The target is thioredoxin from Gammaproteobacteria.

Target sequence: MTPRHLLTPLLSLALMTGGLTFTAASLAPTTAHADSNLTGAGMQGQQRPDFTLHDLEGESRHISEWDERVVLLNFWATWCPPCVREMPLFVDMQEEYEEQGLTIVAVAIDEHQAVSDFLDTYGVNFPVLIGEDDAMDVASEYGNRFGSLPYSVLLDRDGKVRYIHAGELKRDTLEREMKPLL

Starting binder sequence: QSRYARFFERFPGLILNQLRREGAPDPEALVEAIRDPERAREILREYRRETGSKFAEFLLRALQ

Predicted structure:
Amino acid sequence: MTPRHLLTPLLSLALMTGGLTFTAASLAPTTAHADSNLTGAGMQGQQRPDFTLHDLEGESRHISEWDERVVLLNFWATWCPPCVREMPLFVDMQEEYEEQGLTIVAVAIDEHQAVSDFLDTYGVNFPVLIGEDDAMDVASEYGNRFGSLPYSVLLDRDGKVRYIHAGELKRDTLEREMKPLL
Amino acid sequence: QSRYARFFERFPGLILNQLRREGAPDPEALVEAIRDPERAREILREYRRETGSKFAEFLLRALQ
Repeated sequence: MTPRHLLTPLLSLALMTGGLTFTAASLAPTTAHADSNLTGAGMQGQQRPDFTLHDLEGESRHISEWDERVVLLNFWATWCPPCVREMPLFVDMQEEYEEQGLTIVAVAIDEHQAVSDFLDTYGVNFPVLIGEDDAMDVASEYGNRFGSLPYSVLLDRDGKVRYIHAGELKRDTLEREMKPLL
Repeated sequence: QSRYARFFERFPGLILNQLRREGAPDPEALVEAIRDPERAREILREYRRETGSKFAEFLLRALQ
């Protein structure tokens, strides 16, 4: 006589009437404090973090080299399709706004040869820095906690963070945020 | 600790997000499998062969 115990799965139907309120009351904490570390919104108005990374010629480049310019700091990779899609826009924007004080600084999370080949193919006309884990450390200091790419930070001429964009940038968004800072 | 191991320890979110973007069938299991540097090259080569993943190419070239 073998004892068989039938375990009945207990389906707990939780009453959601009081436990899950998607109310407008969540609007009171509407600001970035719920996602301040997700999108980097807590960085807005802050002085930029300092960093040094190498360029493709192996020279150390410190972010202060672009002080007193409006800087679009962009974290990207050649293996990131939306990153690649925004590069023609950035080439056009750099050419159009260079004399007004815009500098795009693109930080590649990639290996050297892939980035060199890409820059030649796309005619990139702005500074490009490169790294792996050190470049991702920099992105994290600029609020990129999830490590998403592309990730862009707009710095004013005083080095204050003015705008953060996670994901692919469009011209109208970039011009709206950037032009008042020029 | 190897550069490969440090990258995986510090940025698992980047790796997981990129694998999800590529439609990897079990991105969490793949992240765990490629954290082992002794086996990562074999696993990443097979993943690249099956998918054409440029991210796998990056990991094979830059972090090995």

All structures and binding effects described here are inferred by computation, not observed in experiments.

What do L14K, K54I and F55Y do to the starting binder, our first parent sequence?

Prediction: Predicted affinity falls sharply. In the parent, binder Leu14 rests against target Met136 and Gly147, while binder Lys54 and Phe55 lie against target Trp79. The mutant cannot be placed reliably, so its contacts are unknown. A charge in leucine's greasy spot may be costly, but the three edits cannot be separated.

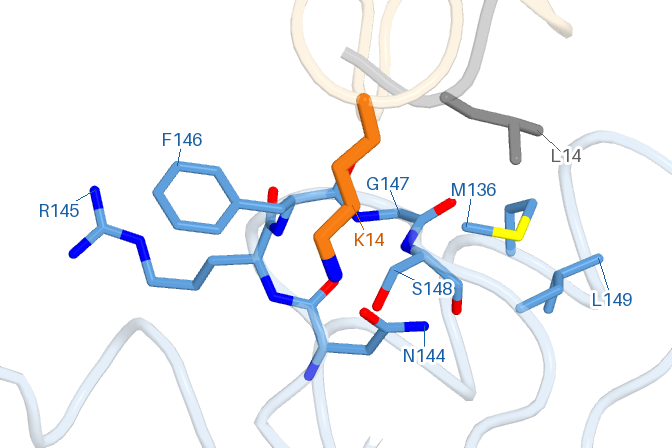
L14K laid onto the parent's pose near target Met136 and Gly147, with the old side chain gray, the new one orange and target residues blue. Here and below, any dashes link polar atoms that lie close in one sampled model; the description keeps to bonds found in a majority of the models.

How does a mutant with R10K and A62L fare?

Prediction: The pair is predicted to stabilize the complex. Binder Lys10 keeps arginine's salt bridge to target Asp137, and Leu62 meets target Glu132 with a larger side chain than alanine. Binder Phe7 also gains contact with target Ile109 and Met136, suggesting a snugger fit. Both edits enter the parent sequence.

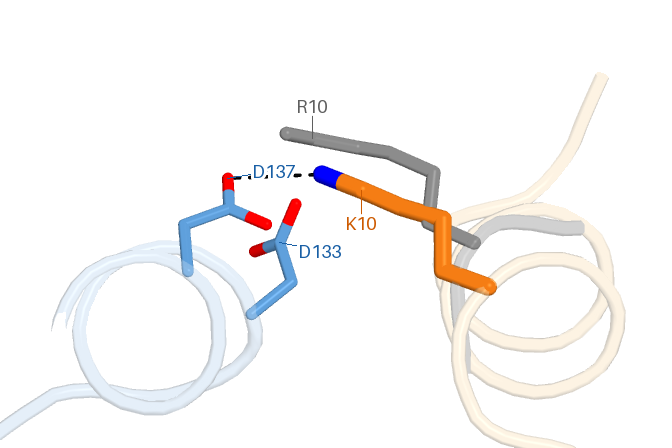
R10K beside target Asp133 and Asp137.

What follows from R3Y and R21L?

Prediction: Predicted affinity is far lower, and no dependable bound structure emerges. Tyrosine cannot reproduce the salt bridge from binder Arg3 to target Glu132, whereas binder Arg21 only grazes target Pro82 in the parent. Shedding two positive charges may suit this acidic site poorly.

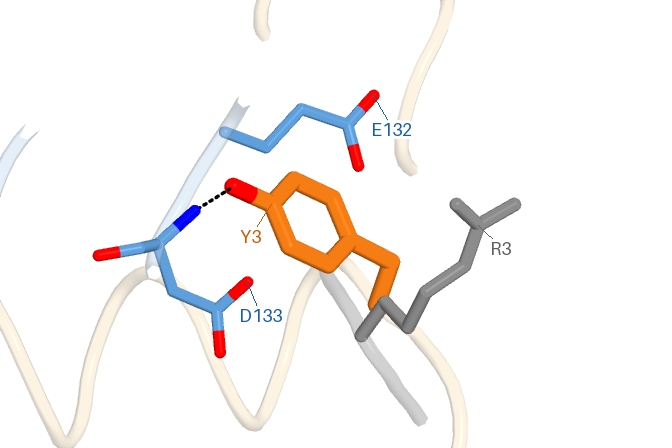
R3Y near target Glu132 and Asp133.

What if R3Y comes with F11W instead?

Prediction: Predicted affinity is about unchanged, and the parent sequence stays. Binder Tyr3 gives up the salt bridge and merely brushes target Asp133. Where Phe11 touches target Met136, the larger Trp11 also reaches target Ser140 and Gly147. That packing may offset the lost bridge, or R3Y may simply cost little.

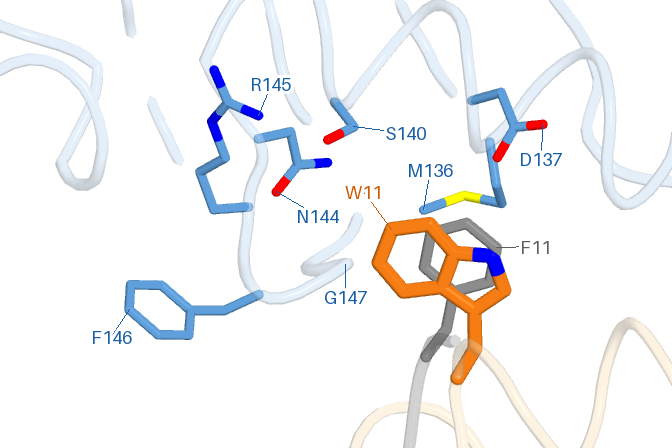
F11W with target Met136, Ser140 and Gly147.

How does the complex respond to R6D, F7Y and R21K?

Prediction: These edits are predicted to destabilize it severely, leaving no trustworthy model of the contacts. In the parent, binder Arg6 and Arg21 hardly meet the target, but Phe7 nestles among target Ile109, Glu132, Asp133 and Met136. A hydroxyl may be hard to bury there, and binder Asp6 may repel target Asp133.

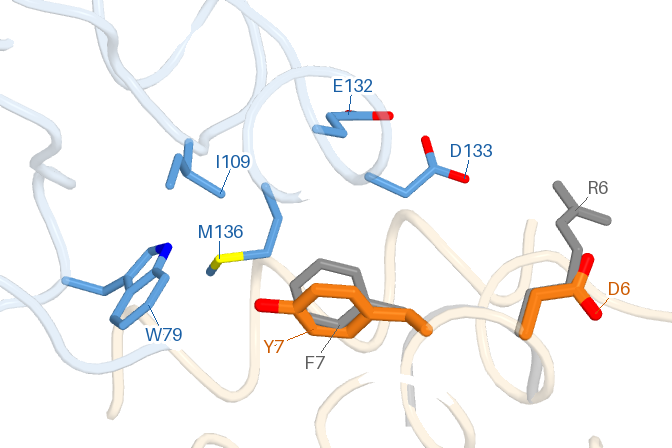
F7Y and R6D near target Ile109, Asp133 and Met136.

What is the effect of K10Q with F11Y?

Prediction: Predicted affinity rises. Binder Gln10 loses the salt bridge to target Asp137, but Tyr11, in the loop after the first helix, extends its packing from target Met136 to Phe146 and Gly147. Binder Arg3 also gains a bridge to target Asp133. These gains plausibly outweigh the losses, and both edits are carried forward.

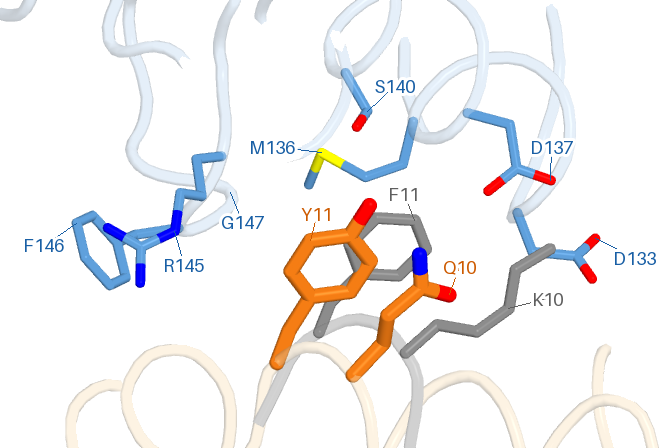
F11Y and K10Q with target Met136, Asp137 and Phe146.

Where do Q18W and F55E lead?

Prediction: They are predicted to diminish binding greatly. The parent's Gln18 and Phe55 both press against target Trp79, and Gln18 hydrogen-bonds to its backbone. The mutant's placement is uncertain, but replacing that amide with a bulky ring, and an aromatic neighbor with a charge, probably spoils the fit around target Trp79.

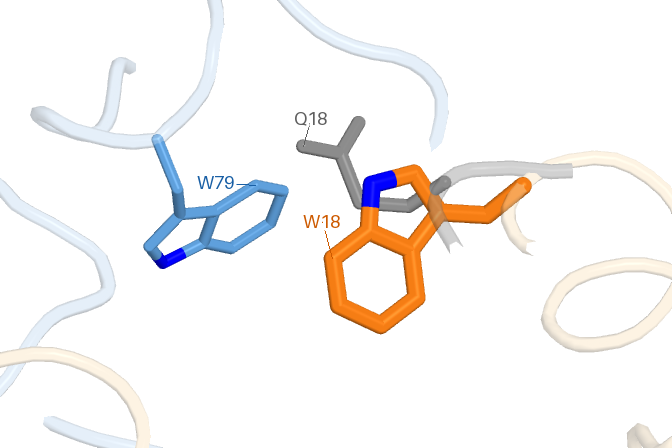
Q18W laid onto the parent's pose beside target Trp79.

What happens with L14W, Q18M and F55V?

Prediction: Predicted affinity falls steeply. Binder Trp14 keeps leucine's contact with target Trp79 and adds target Met136 and Gly147. However, binder Met18 loses the hydrogen bond to the Trp79 backbone, and the short Val55 has no lasting contact with the target. Extra bulk in one place apparently does not replace specific interactions elsewhere.

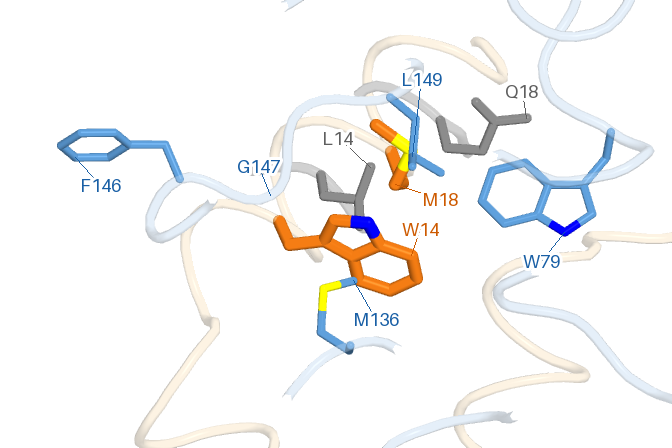
L14W and Q18M with target Trp79, Met136 and Gly147.

How do L14F, Q18N and F58Y compare with the parent sequence?

Prediction: Predicted affinity is much lower, and the binder shifts on the target. Its Phe14 touches more of the surface than leucine does, but the shorter Asn18 loses the hydrogen bond to target Trp79. Binder Phe58 lies against target Trp79, Ile109, Asp110 and Glu132; Tyr58 retains only Trp79 and Asp110. Either loss could matter.

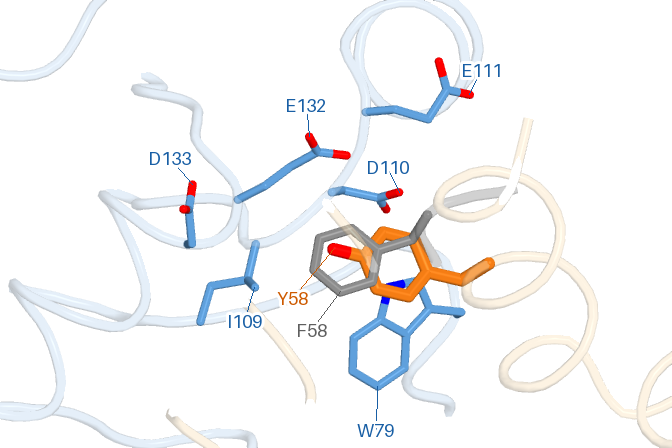
F58Y among target Trp79, Ile109, Asp110 and Glu132.

What comes of Y11H, K54T and E57V?

Prediction: Predicted affinity falls. Binder His11 keeps target Met136 but lets go of Phe146 and Gly147, and Thr54 only skims target Thr78, where lysine packs. Binder Val57 replaces a like-charge encounter with target Glu111 by packing. That looks helpful, so the smaller side chains at 11 and 54 are likelier causes.

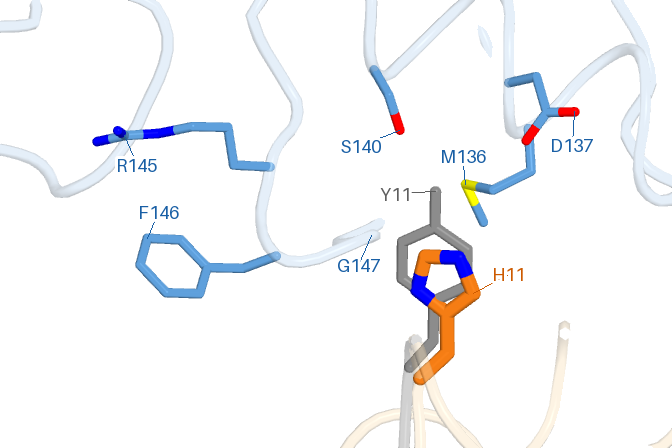
Y11H near target Met136, Phe146 and Gly147.

What about Y11A together with F55Y?

Prediction: This mutant is predicted to destabilize the complex strongly, and its bound position is unresolved. Alanine removes the binder ring that covers target Met136, Phe146 and Gly147, while Tyr55 adds a hydroxyl to a ring that meets target Trp79. Lost packing is a reasonable explanation, though neither edit is tested alone.

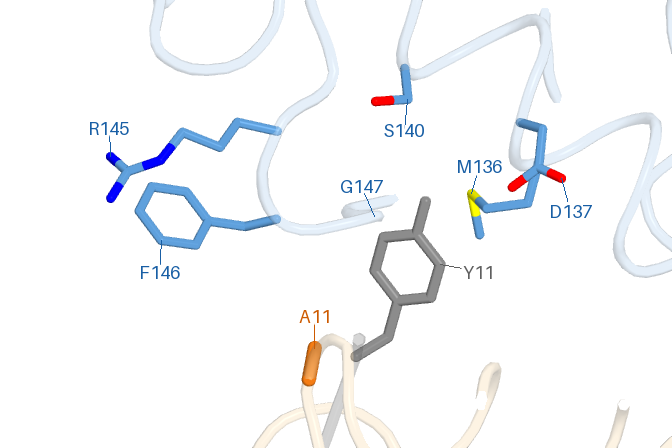
Y11A laid onto the parent's pose near target Met136, Phe146 and Gly147.

What do Q10K, R39K and L62F bring?

Prediction: Together they are predicted to boost binding, and all three join the parent sequence. Binder Lys10 restores the salt bridge to target Asp137, and Phe62 spans target Glu132 and Asp133, where leucine meets only Asp133. Binder Tyr11 trades some packing for hydrogen bonds to target Asp137 and the Met136 backbone. Binder position 39 makes no stable contact before or after, so contacts suggest no role for it.

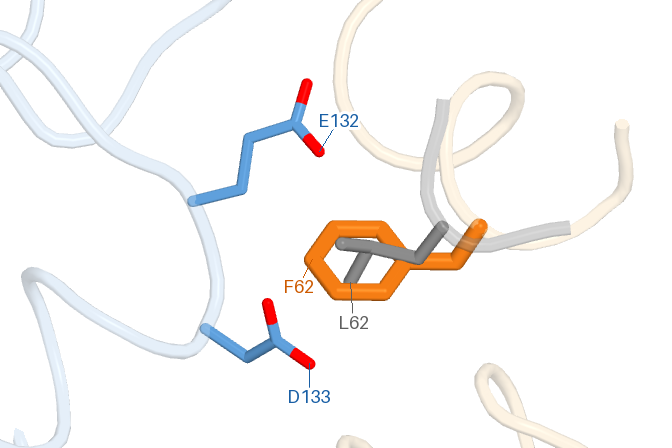
L62F beside target Glu132 and Asp133.

How does the binder fare with Y11W and F58Y?

Prediction: Its predicted affinity is far lower. Binder Trp11 packs widely and hydrogen-bonds to target Ser140, but forfeits tyrosine's bonds to target Met136 and Asp137. Binder Tyr58 hydrogen-bonds to target Glu132 but again loses target Ile109. Since Trp11 is tolerated in an earlier mutant, suspicion leans toward F58Y.

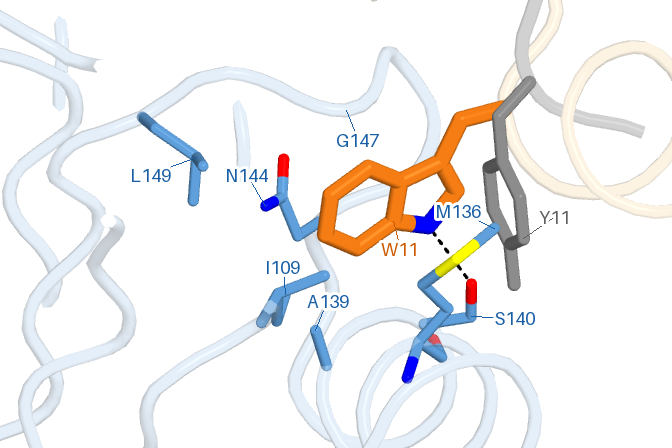
Y11W among target Ile109, Met136, Ser140 and Leu149.

What results from R3Y, F7M and L14M?

Prediction: Predicted affinity falls a long way, with no credible bound arrangement to inspect. The parent's Arg3 bridges to target Glu132 and Asp133, its Phe7 covers target Asp133 and Met136, and its Leu14 meets target Trp79, Gly147 and Leu149. The charge is gone, and flexible methionines may fill the other two spots less well.

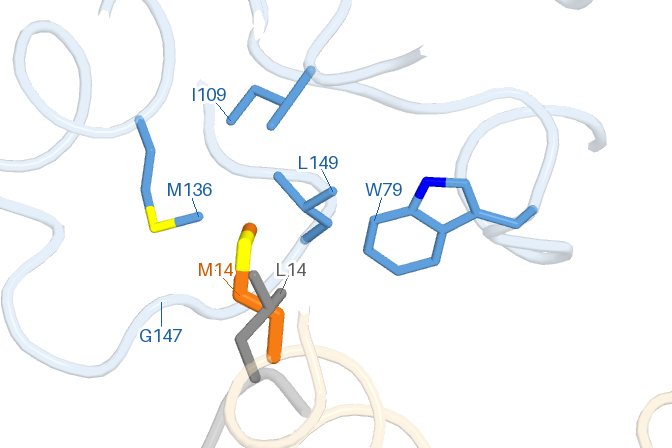
L14M near target Trp79, Gly147 and Leu149.

What happens when F58Y is paired with E22D?

Prediction: The pair is predicted to diminish binding sharply. Binder Glu22 scarcely reaches target Trp79 and Asp22 has no steady contact, which points to position 58. Tyr58 once more gains a hydrogen bond to target Glu132 and loses target Ile109, while binder Gln18 loses its bond to target Trp79. The hydroxyl seems to disturb the ring's seating.

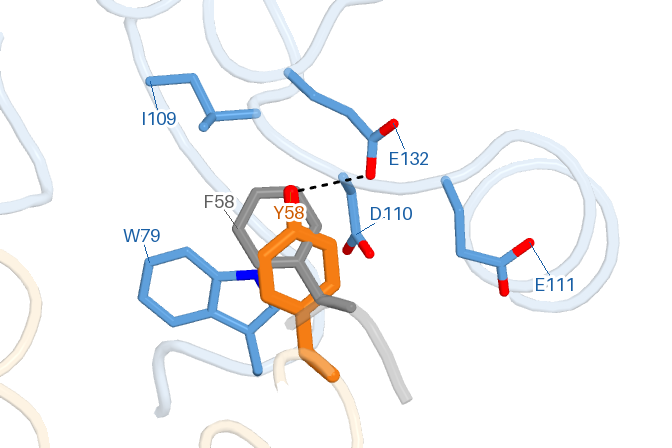
F58Y with target Trp79, Ile109 and Glu132.

What do E57L and F62L do?

Prediction: Predicted affinity is higher, and this mutant becomes the parent sequence. Binder Leu57 lies against target Glu111 as glutamate does, but without the negative charge. Binder Leu62 keeps target Glu132 and releases Asp133, which now forms a salt bridge with binder Arg6. Relief of repulsion is a plausible reason, although the edits are not separated.

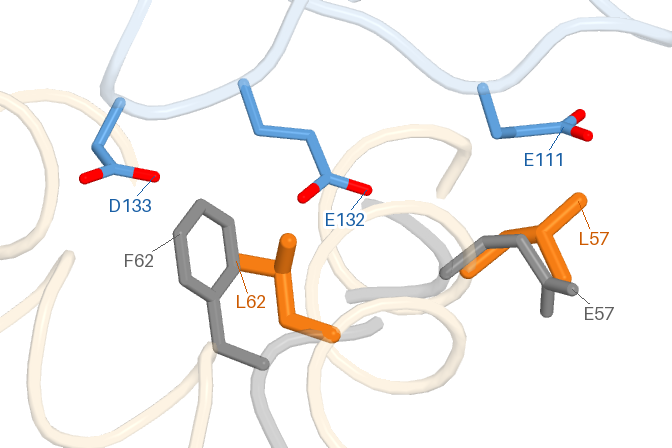
F62L and E57L beside target Glu111, Glu132 and Asp133.

How do L57Y and F58L affect the complex?

Prediction: They are predicted to destabilize it greatly. Binder Tyr57 still meets target Glu111. Binder Leu58 keeps target Trp79 and Asp110 and picks up Glu132, but both it and binder Phe7 lose target Ile109. As with tyrosine at 58, losing that hydrophobic contact may be the cost.

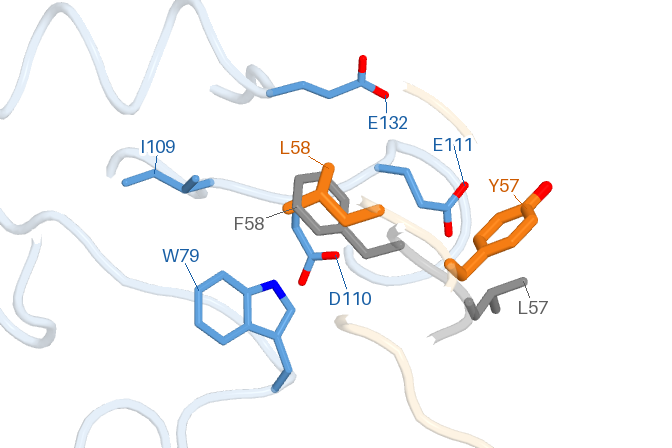
F58L and L57Y near target Trp79, Ile109 and Glu111.

The best design overall is the mutant made by E57L and F62L. It differs from the start by R10K, F11Y, R39K, E57L and A62L, its predicted affinity is far higher, and its interface is modelled with confidence.

Final binder sequence: QSRYARFFEKYPGLILNQLRREGAPDPEALVEAIRDPEKAREILREYRRETGSKFALFLLRLLQ

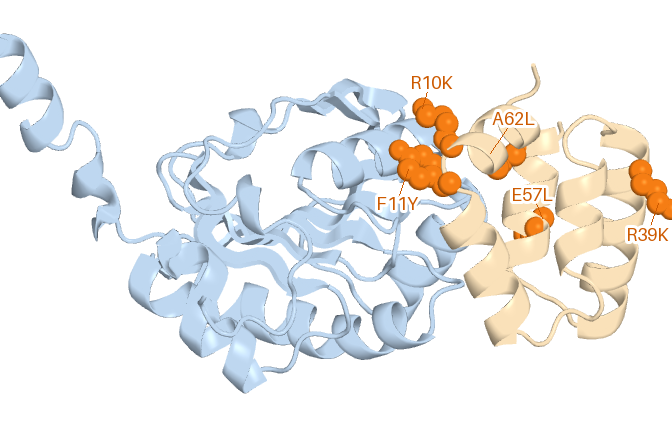
The whole final complex, with the target pale blue, the binder pale orange and side chains that differ from the start as orange spheres.

The predictions favor a binder with a closely fitted hydrophobic center over target Trp79, Ile109 and Met136. Binder Phe58 has the strongest support: every mutant replacing it loses its Ile109 contact and fares far worse. Binder Phe7, Leu14 and Phe55 complete this center, with Lys54 alongside and Gln18 supplying an amide long enough to hydrogen-bond to the target's Trp79 backbone. At binder position 11, tyrosine combines packing on target Met136 with hydrogen bonding to target Asp137.

Around that center, the target is acidic. The predictions favor positive side chains at binder positions 3, 6, 10 and 61, facing target Glu132, Asp133, Asp137 and Glu111, and uncharged leucines at 57 and 62. They disfavor mutants that put charge into the center, add hydroxyls to its phenylalanines, shrink the rings at 11, 55 or 58, or bring an acid near the target's own. Because every mutant combines edits, these preferences for single positions remain inferences.